Editing a minibinder against a PIN domain protein

The target was a PIN domain-containing protein from Burkholderiaceae.

Target sequence: MRLAFDRFTVVLDACVLFPMFTRDVLLTFADHGFYNPRWSDRIHAEWMANLISRLDERGTTGDAAARIDSVRRAIDRAFPDALVQNVPPDSQAVLPVDPKDRHVAMTAIATRADAIVIFNLKDFAADHLGRELAIEVIHPDSFVRDLIDLNEKRAVGAFRELRARKRNPPWESDELIERARRAGLLQVAAWLEVEDVRRLL

Starting binder sequence: DRRRRRRRRRRLLELFSNAWDLLDFILDNLDDNGGDFASYLSDDSDSDDDDDDDDKFQAAIARFYSYLDELEALA

Here is the predicted structure of the unmutated complex.
Amino acid sequence: MRLAFDRFTVVLDACVLFPMFTRDVLLTFADHGFYNPRWSDRIHAEWMANLISRLDERGTTGDAAARIDSVRRAIDRAFPDALVQNVPPDSQAVLPVDPKDRHVAMTAIATRADAIVIFNLKDFAADHLGRELAIEVIHPDSFVRDLIDLNEKRAVGAFRELRARKRNPPWESDELIERARRAGLLQVAAWLEVEDVRRLL
Amino acid sequence: DRRRRRRRRRRLLELFSNAWDLLDFILDNLDDNGGDFASYLSDDSDSDDDDDDDDKFQAAIARFYSYLDELEALA
């Protein structure tokens, strides 16, 4: 028996929320009912700190933090059930995880998540989390590709909506495919390139 | 009520997507050491004018912040 889309719960790490195309894909798929995203205040703080630091390197503002915080608030308003509060301190169960990332694993435990989506699987002791806690650690390319396999028609609809949002400049399907490739979503890009799929985009 | 919440989410995602594209462009130009902030700005003049490049970069940042203002007002 397959899990229902609306019950599959996934923690999104800061590293998948920072890259803008990967974030767009993941949040668009969540909006189309493929899974339920989860994150924490610390996950927000990590992608925000990276972004604020990058903007500050050019001397552009004293208010970058306030501006980026408005994005965080809008994301939480768009996905009001995603914020996991009161994440407990590290337990023995997460010790094999790299210390800087243990809070993400604790977030997954606290919310009883089915998976964690991250780019760098080495940091998360994937075999340990899967075997001991039944938490899958998965790369965003593989994750989205698995969601596509669950319902290709809905996946086409999600990518069409994502592409249709682009206004300056408007995107063609080839731009969507190239952005997926640049983002390291190579299996996703390969699926989008299939003629029967590309034609529907 | 659920329809209203979905409509609001779609509007928020639209604003995110356009703001993120602009930010992605900005960050790509920061990260690429061979990066083509100059080629984006056209390089057929005789020199890279650092003041002119900074002005265009600041304009991109200002437009990004304008999207964020719209996002806050919608929310």

All structures and effects on binding here were computed, not measured, and are presumably reasonable guesses.

Round 1. The first edits were Arg9→Gln/Tyr65→Glu. In binder helix 1, Arg9 had formed a salt bridge with target Asp31, hydrogen-bonded to the Ala78 backbone and touched Phe79; in helix 3, Tyr65 had rested against target Arg67. What the pair produced was weaker predicted binding, so the starting design remained the current lead. The variant could not be placed reliably on the target, and neither edit could be blamed alone.

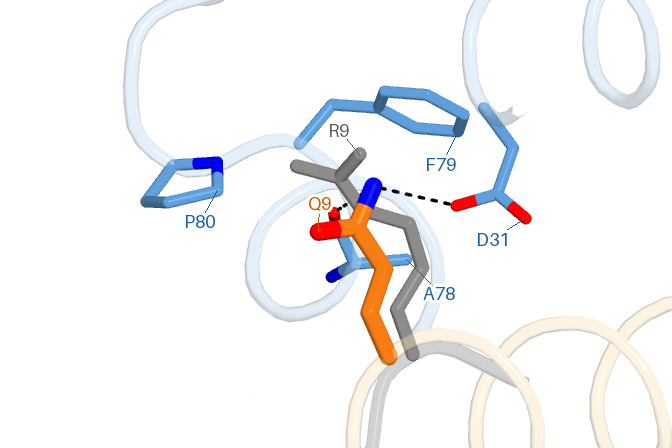
Arg9→Gln near target Asp31, Ala78 and Phe79, with the old side chain gray, the new one orange and target residues blue. Each close-up shows one of several predicted models, with close polar atoms joined by dashes; the text goes by what most predictions agree on, which may be fewer bonds.

Round 2. Glu72→Asn altered a helix 3 residue that had formed a salt bridge with target Arg73. The predicted grip stayed about as it was, and the edit was dropped. Asn72 hydrogen-bonded to the same arginine and touched target Ser70, so a neutral polar group apparently could stand in for the charge.

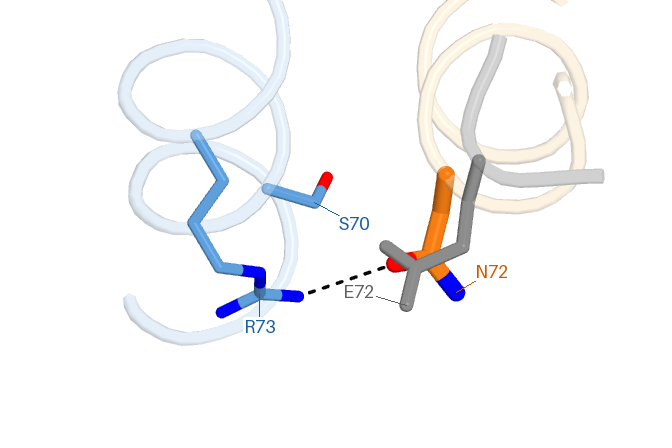
Glu72→Asn with target Ser70 and Arg73.

Round 3. Phe37→Lys/Tyr65→Glu changed a helix 2 residue with no lasting target contact, along with the tyrosine against target Arg67. Predicted engagement improved, and this design became the current lead. Glu65 made a salt bridge with target Arg67 and a hydrogen bond to Thr61, while binder Arg63 and Tyr67 gained hydrogen bonds to target Asn168. Lys37 found no stable partner. Charge pairing was a plausible cause, although neither edit was tested alone. The result also cast suspicion on Arg9→Gln in round 1.

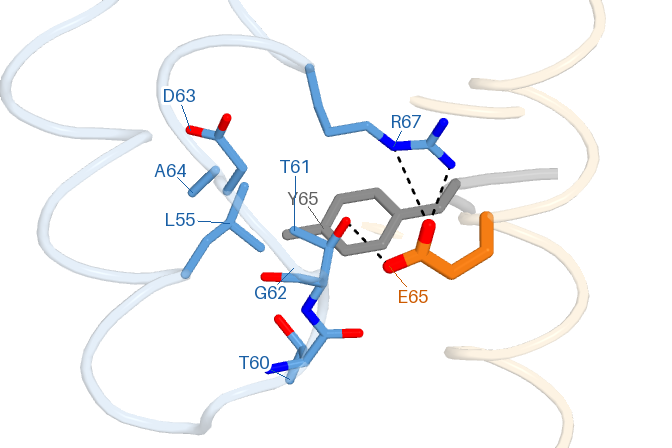
Tyr65→Glu with target Thr60, Thr61 and Arg67.

Round 4. Trp20→Asp replaced a bulky helix 1 residue that had touched target Met20, Arg23, Trp47, Leu51 and Val71. Predicted binding after the edit was far stronger, and it was carried forward. Asp20 formed a salt bridge with target Arg23 and met Pro19, while binder Asn18 gained a hydrogen bond to the target's Asn168 backbone. A small acid probably suited the neighboring arginine better than the large ring had, despite covering less surface.

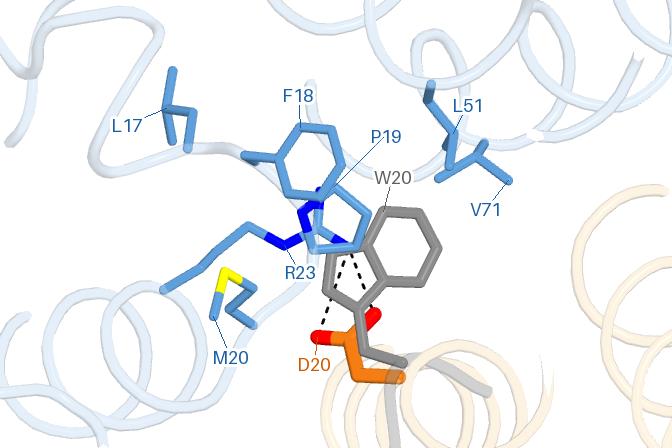
Trp20→Asp among target Pro19, Met20, Arg23, Leu51 and Val71.

Round 5. Arg63→Tyr changed a helix 3 residue that had hydrogen-bonded to target Asn168. The prediction was a far worse binder, and the arginine stayed. Tyr63 made no persistent target contact, and binder Asn18 also lost its hold on target Lys166 and Asn168. The damage seemed to spread through a polar network around this target loop.

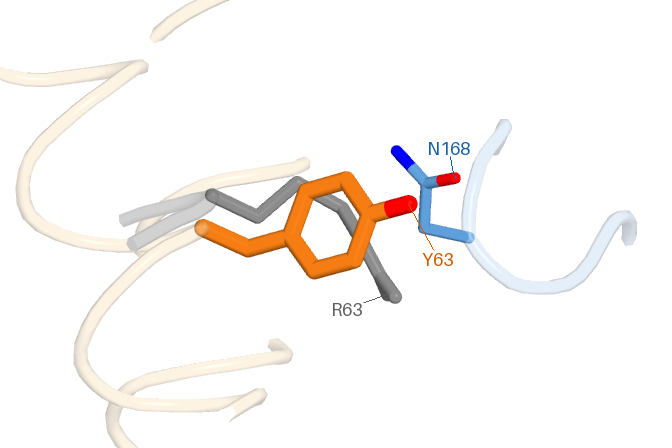
Arg63→Tyr with target Asn168.

Round 6. Asp21→Tyr removed a helix 1 acid that had paired with target Lys166. Owing to this edit, the modelled complex weakened greatly, and the current lead stood. Tyr21 lay against target Pro169, Trp171 and Arg179, but these contacts apparently could not repay the lost salt bridge.

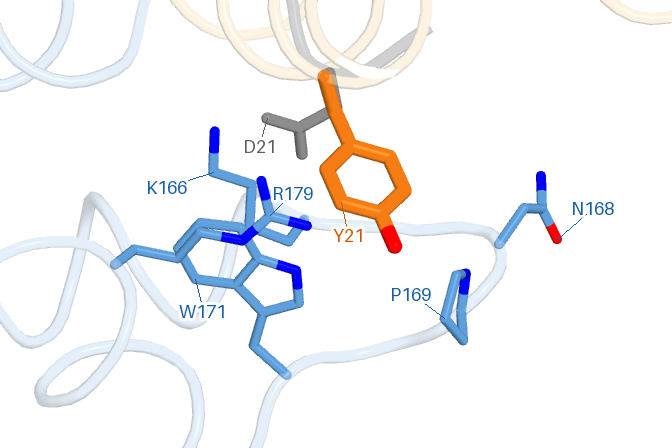
Asp21→Tyr with target Lys166, Pro169, Trp171 and Arg179.

Round 7. Tyr67→Ser shortened another helix 3 residue that had hydrogen-bonded to target Asn168. What this produced was much weaker predicted binding, and it was discarded. Ser67 had no stable target contact, and binder Asn18 again lost contacts along the target's Lys166 to Asn168 loop. Serine kept a hydroxyl but presumably lacked the reach to use it.

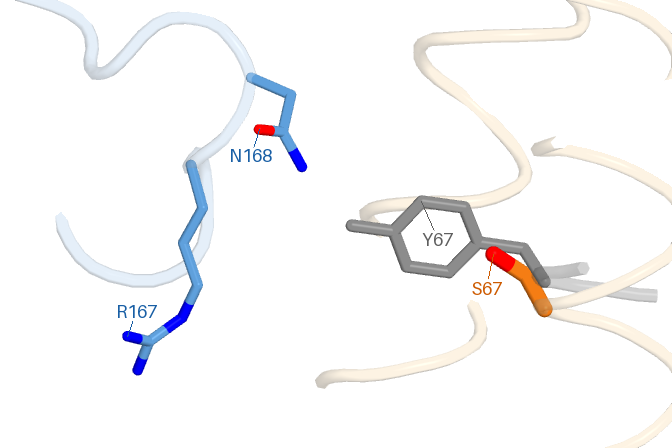
Tyr67→Ser with target Arg167 and Asn168.

Round 8. The binder was altered by Phe16→Leu in helix 1, where the ring had rested on target Ala74 and Ile75. Its predicted grip tightened, making this the current lead. Leu16 kept only the Ile75 contact, but binder Leu23 now reached target Met20 and Leu55, and binder Leu12 met target Arg77. The smaller hydrophobic side chain may have let the helix settle more comfortably.

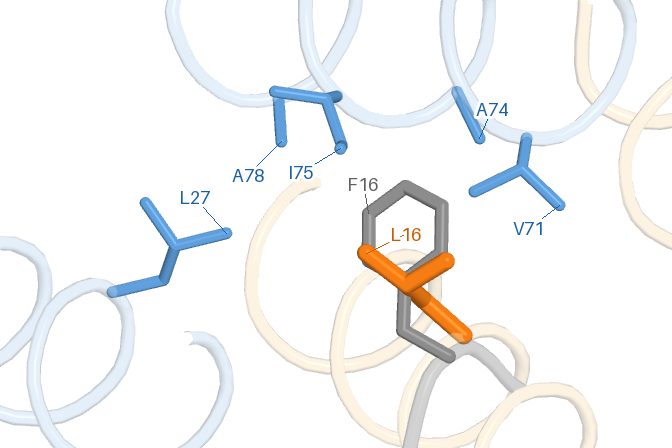
Phe16→Leu with target Val71, Ala74 and Ile75.

Round 9. Ala75→Leu enlarged the binder's C-terminal residue, which had touched target Arg77. Predicted engagement was comparable to that of the current lead, which was retained. Leu75 spread across target Arg73, Ala74 and Arg77, but losses elsewhere, including contacts with target Arg58, may have cancelled any benefit.

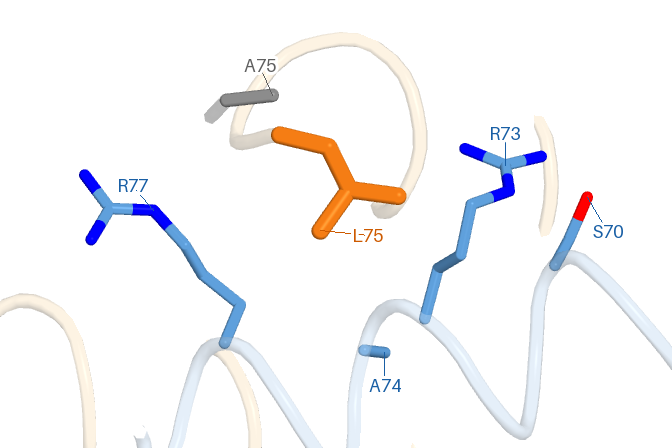
Ala75→Leu with target Arg73, Ala74 and Arg77.

Round 10. Leu30→Ala trimmed a binder loop residue that had no consistent target contact in the current lead. Computed binding afterward was about the same, and the edit was not kept. Ala30 likewise found no partner, suggesting that this side chain contributed little.

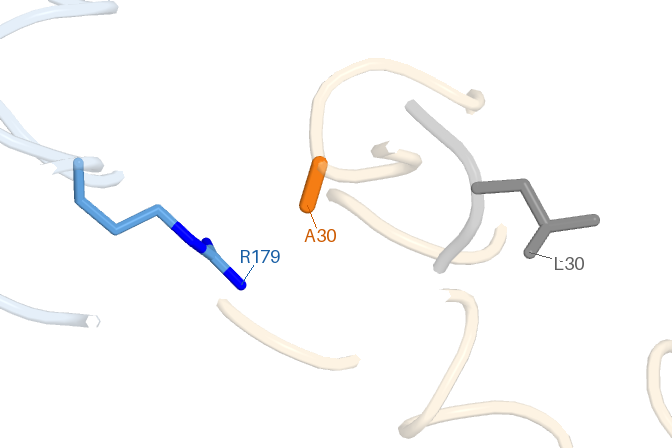
Leu30→Ala with target Arg179, the old binder overlaid on the new pose.

Round 11. Leu13→Ile moved the branch point of a helix 1 side chain lying against target Leu27, Asp31 and Phe79. The prediction was no real change in binding, so leucine stayed. Ile13 lost target Leu27 but kept the others, which apparently sufficed.

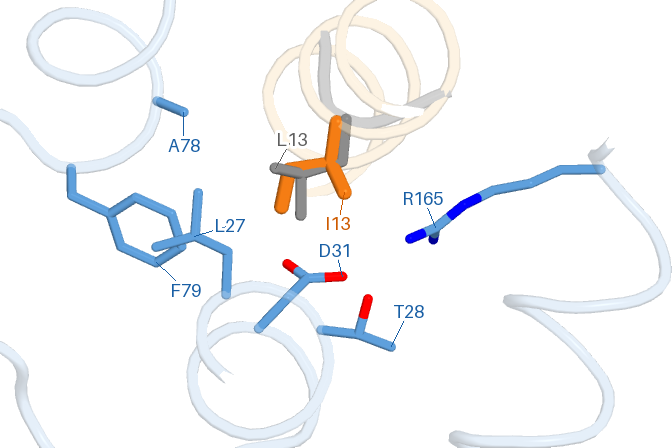
Leu13→Ile with target Leu27, Asp31 and Phe79.

Round 12. Asp24→Glu lengthened a binder helix 1 acid that had touched target Met20 and paired with Arg179. The modelled complex held much as before, and the edit was set aside. Glu24 preserved both interactions, so the site seemed to accept either length.

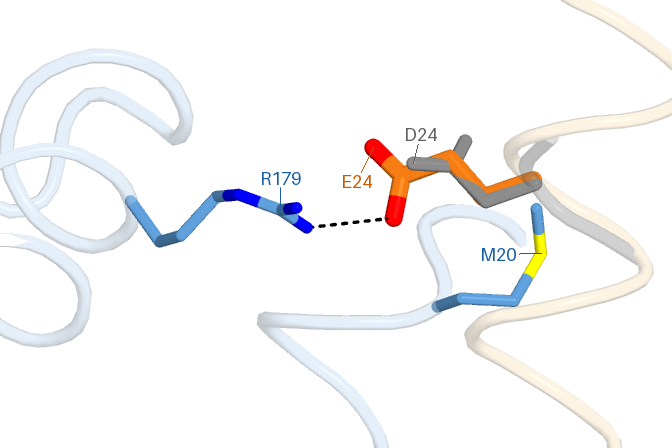
Asp24→Glu with target Met20 and Arg179.

Round 13. Leu68→Ile reshaped a helix 3 residue that had leaned on target Arg67 and Ser70. What it produced was essentially unaltered predicted binding, and the current lead stood. Ile68 retained only Ser70, while binder Leu30 picked up target Leu55 and Thr60. Gains and losses across the interface probably balanced.

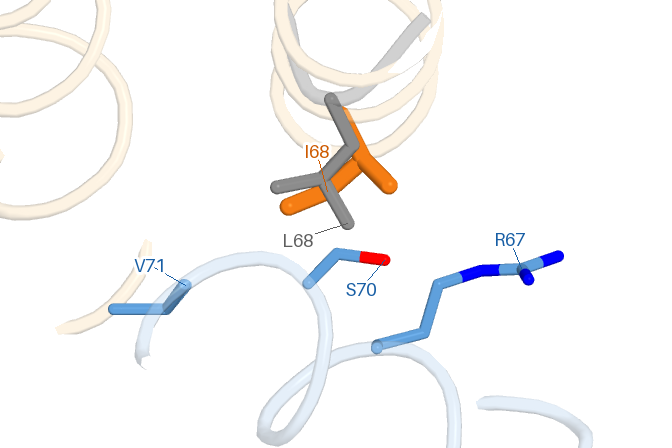
Leu68→Ile with target Arg67, Ser70 and Val71.

Round 14. Asp28→Gln neutralized a binder loop residue that had only grazed target Arg58. The predicted grip remained much as it was, and the edit was dropped. Gln28 was equally peripheral, so the original charge had probably done little for the interface.

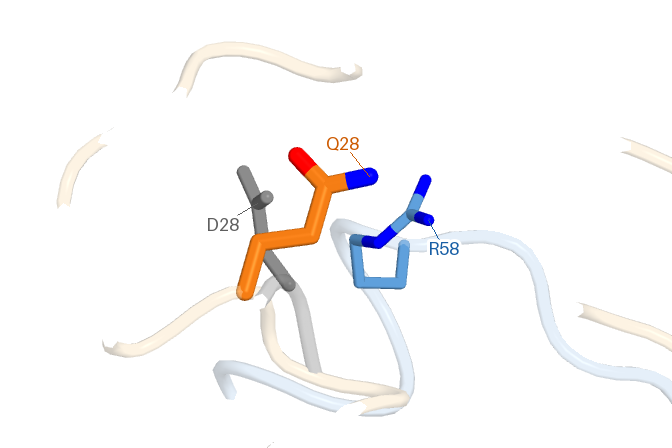
Asp28→Gln with target Arg58.

Round 15. Asp21→Glu extended the helix 1 acid paired with target Lys166. Predicted engagement roughly matched the current lead, which kept its aspartate. Glu21 preserved that salt bridge, added another to target Arg179 and touched Trp171. Read beside round 6, this suggested that keeping the negative charge mattered more than adding contacts.

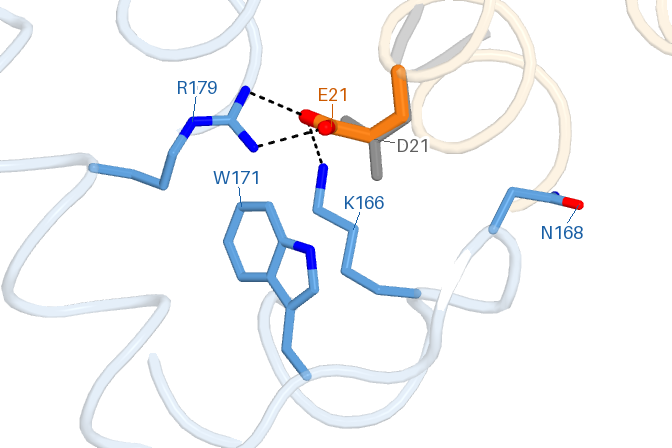
Asp21→Glu with target Lys166, Trp171 and Arg179.

Round 16. Arg10→Lys/Leu13→Ile changed helix 1, where Arg10 had touched target Glu161 and Leu13 had met target Leu27, Asp31 and Phe79. Predicted binding after the pair was about the same, and neither edit was adopted. Lys10 formed salt bridges with target Asp31 and Glu161, and Ile13 behaved as in round 11. The contacts did not explain why the new bridges brought no gain.

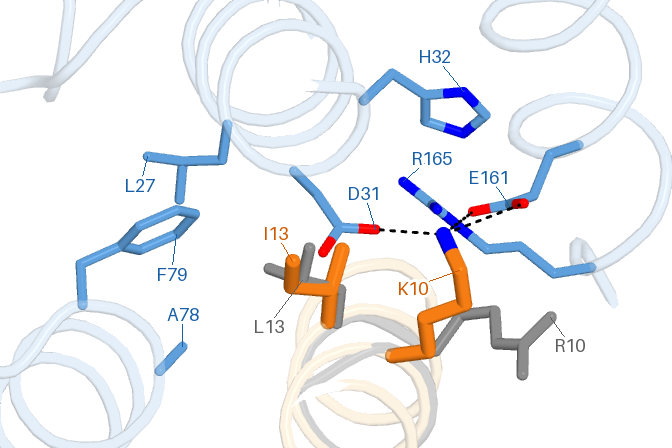
Arg10→Lys/Leu13→Ile with target Leu27, Asp31, Phe79 and Glu161.

Round 17. Asn18→Gln/Asp21→Tyr changed neighbors on helix 1. Asn18 had hydrogen-bonded to target Asn168 and the backbone of Arg165 and Arg167, while Asp21 had paired with target Lys166. The prediction was a worse binder, and the pair was discarded. Gln18 kept only the bond to Arg165, Tyr21 touched only target Trp171, and binder Leu22 and Tyr67 lost target Asn168. A looser hold on that loop was the likely cause, but since Asp21→Tyr had already hurt alone, the effect of Gln18 remained uncertain.

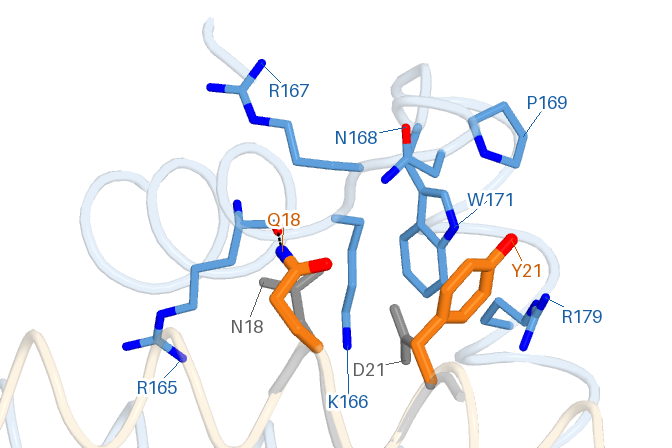
Asn18→Gln/Asp21→Tyr with target Arg165, Lys166, Arg167, Asn168 and Trp171.

Round 18. Asp32→His replaced a binder loop residue with no regular target partner. The modelled complex held about as well as before, and the edit was not kept. His32 made no lasting contact either, probably because the position lay outside the interface.

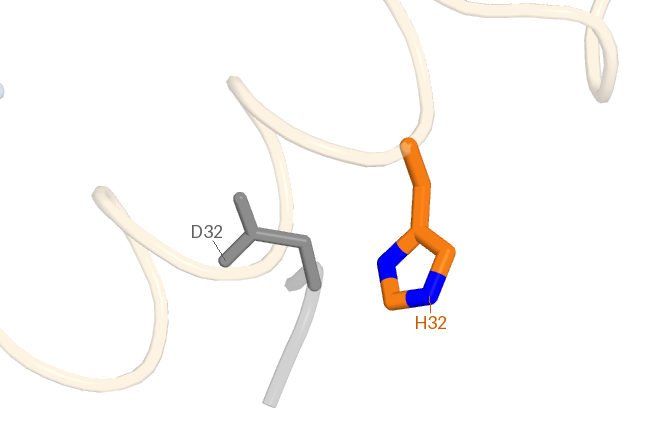
Asp32→His, with the old binder overlaid on the new pose and no target residue near enough to draw.

The best design overall came from round 8. It carried Phe16→Leu/Trp20→Asp/Phe37→Lys/Tyr65→Glu, had a confidently modelled interface, and was predicted to bind far better than the start.

Final binder sequence: DRRRRRRRRRRLLELLSNADDLLDFILDNLDDNGGDKASYLSDDSDSDDDDDDDDKFQAAIARFESYLDELEALA

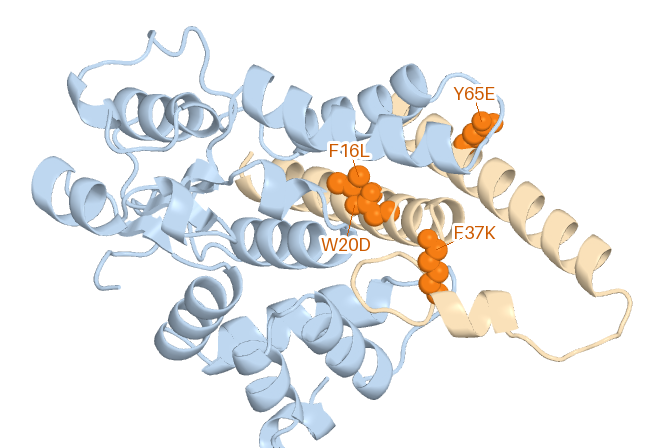
The whole final complex, with the target pale blue, the binder pale orange and side chains that differ from the start as orange spheres.

The predictions favored a binder that met the target's basic residues with acids on helices 1 and 3: binder Asp20 against target Arg23, Asp or Glu at 21 against Lys166, either acid at 24 against Arg179, and probably Glu65 against Arg67. They also favored holding the target's Arg165 to Asn168 stretch with hydrogen bonds from binder Asn18 and Tyr67. Binder Arg63 appeared to support that network, although its own bond was absent from the final model. Binder Arg9, opposite target Asp31, seemed worth keeping on less direct evidence.

For packing, the predictions favored leucine over phenylalanine at binder position 16, against target Ile75, and accepted leucine or isoleucine at 13 and 68. Edits at binder positions 28, 30, 32, 72 and 75 made little difference, and extra contacts alone did not ensure a gain. The choices to avoid, by these predictions, were tryptophan at 20, tyrosine in place of the charged residue at 21 or 63, and a side chain as short as serine at 67.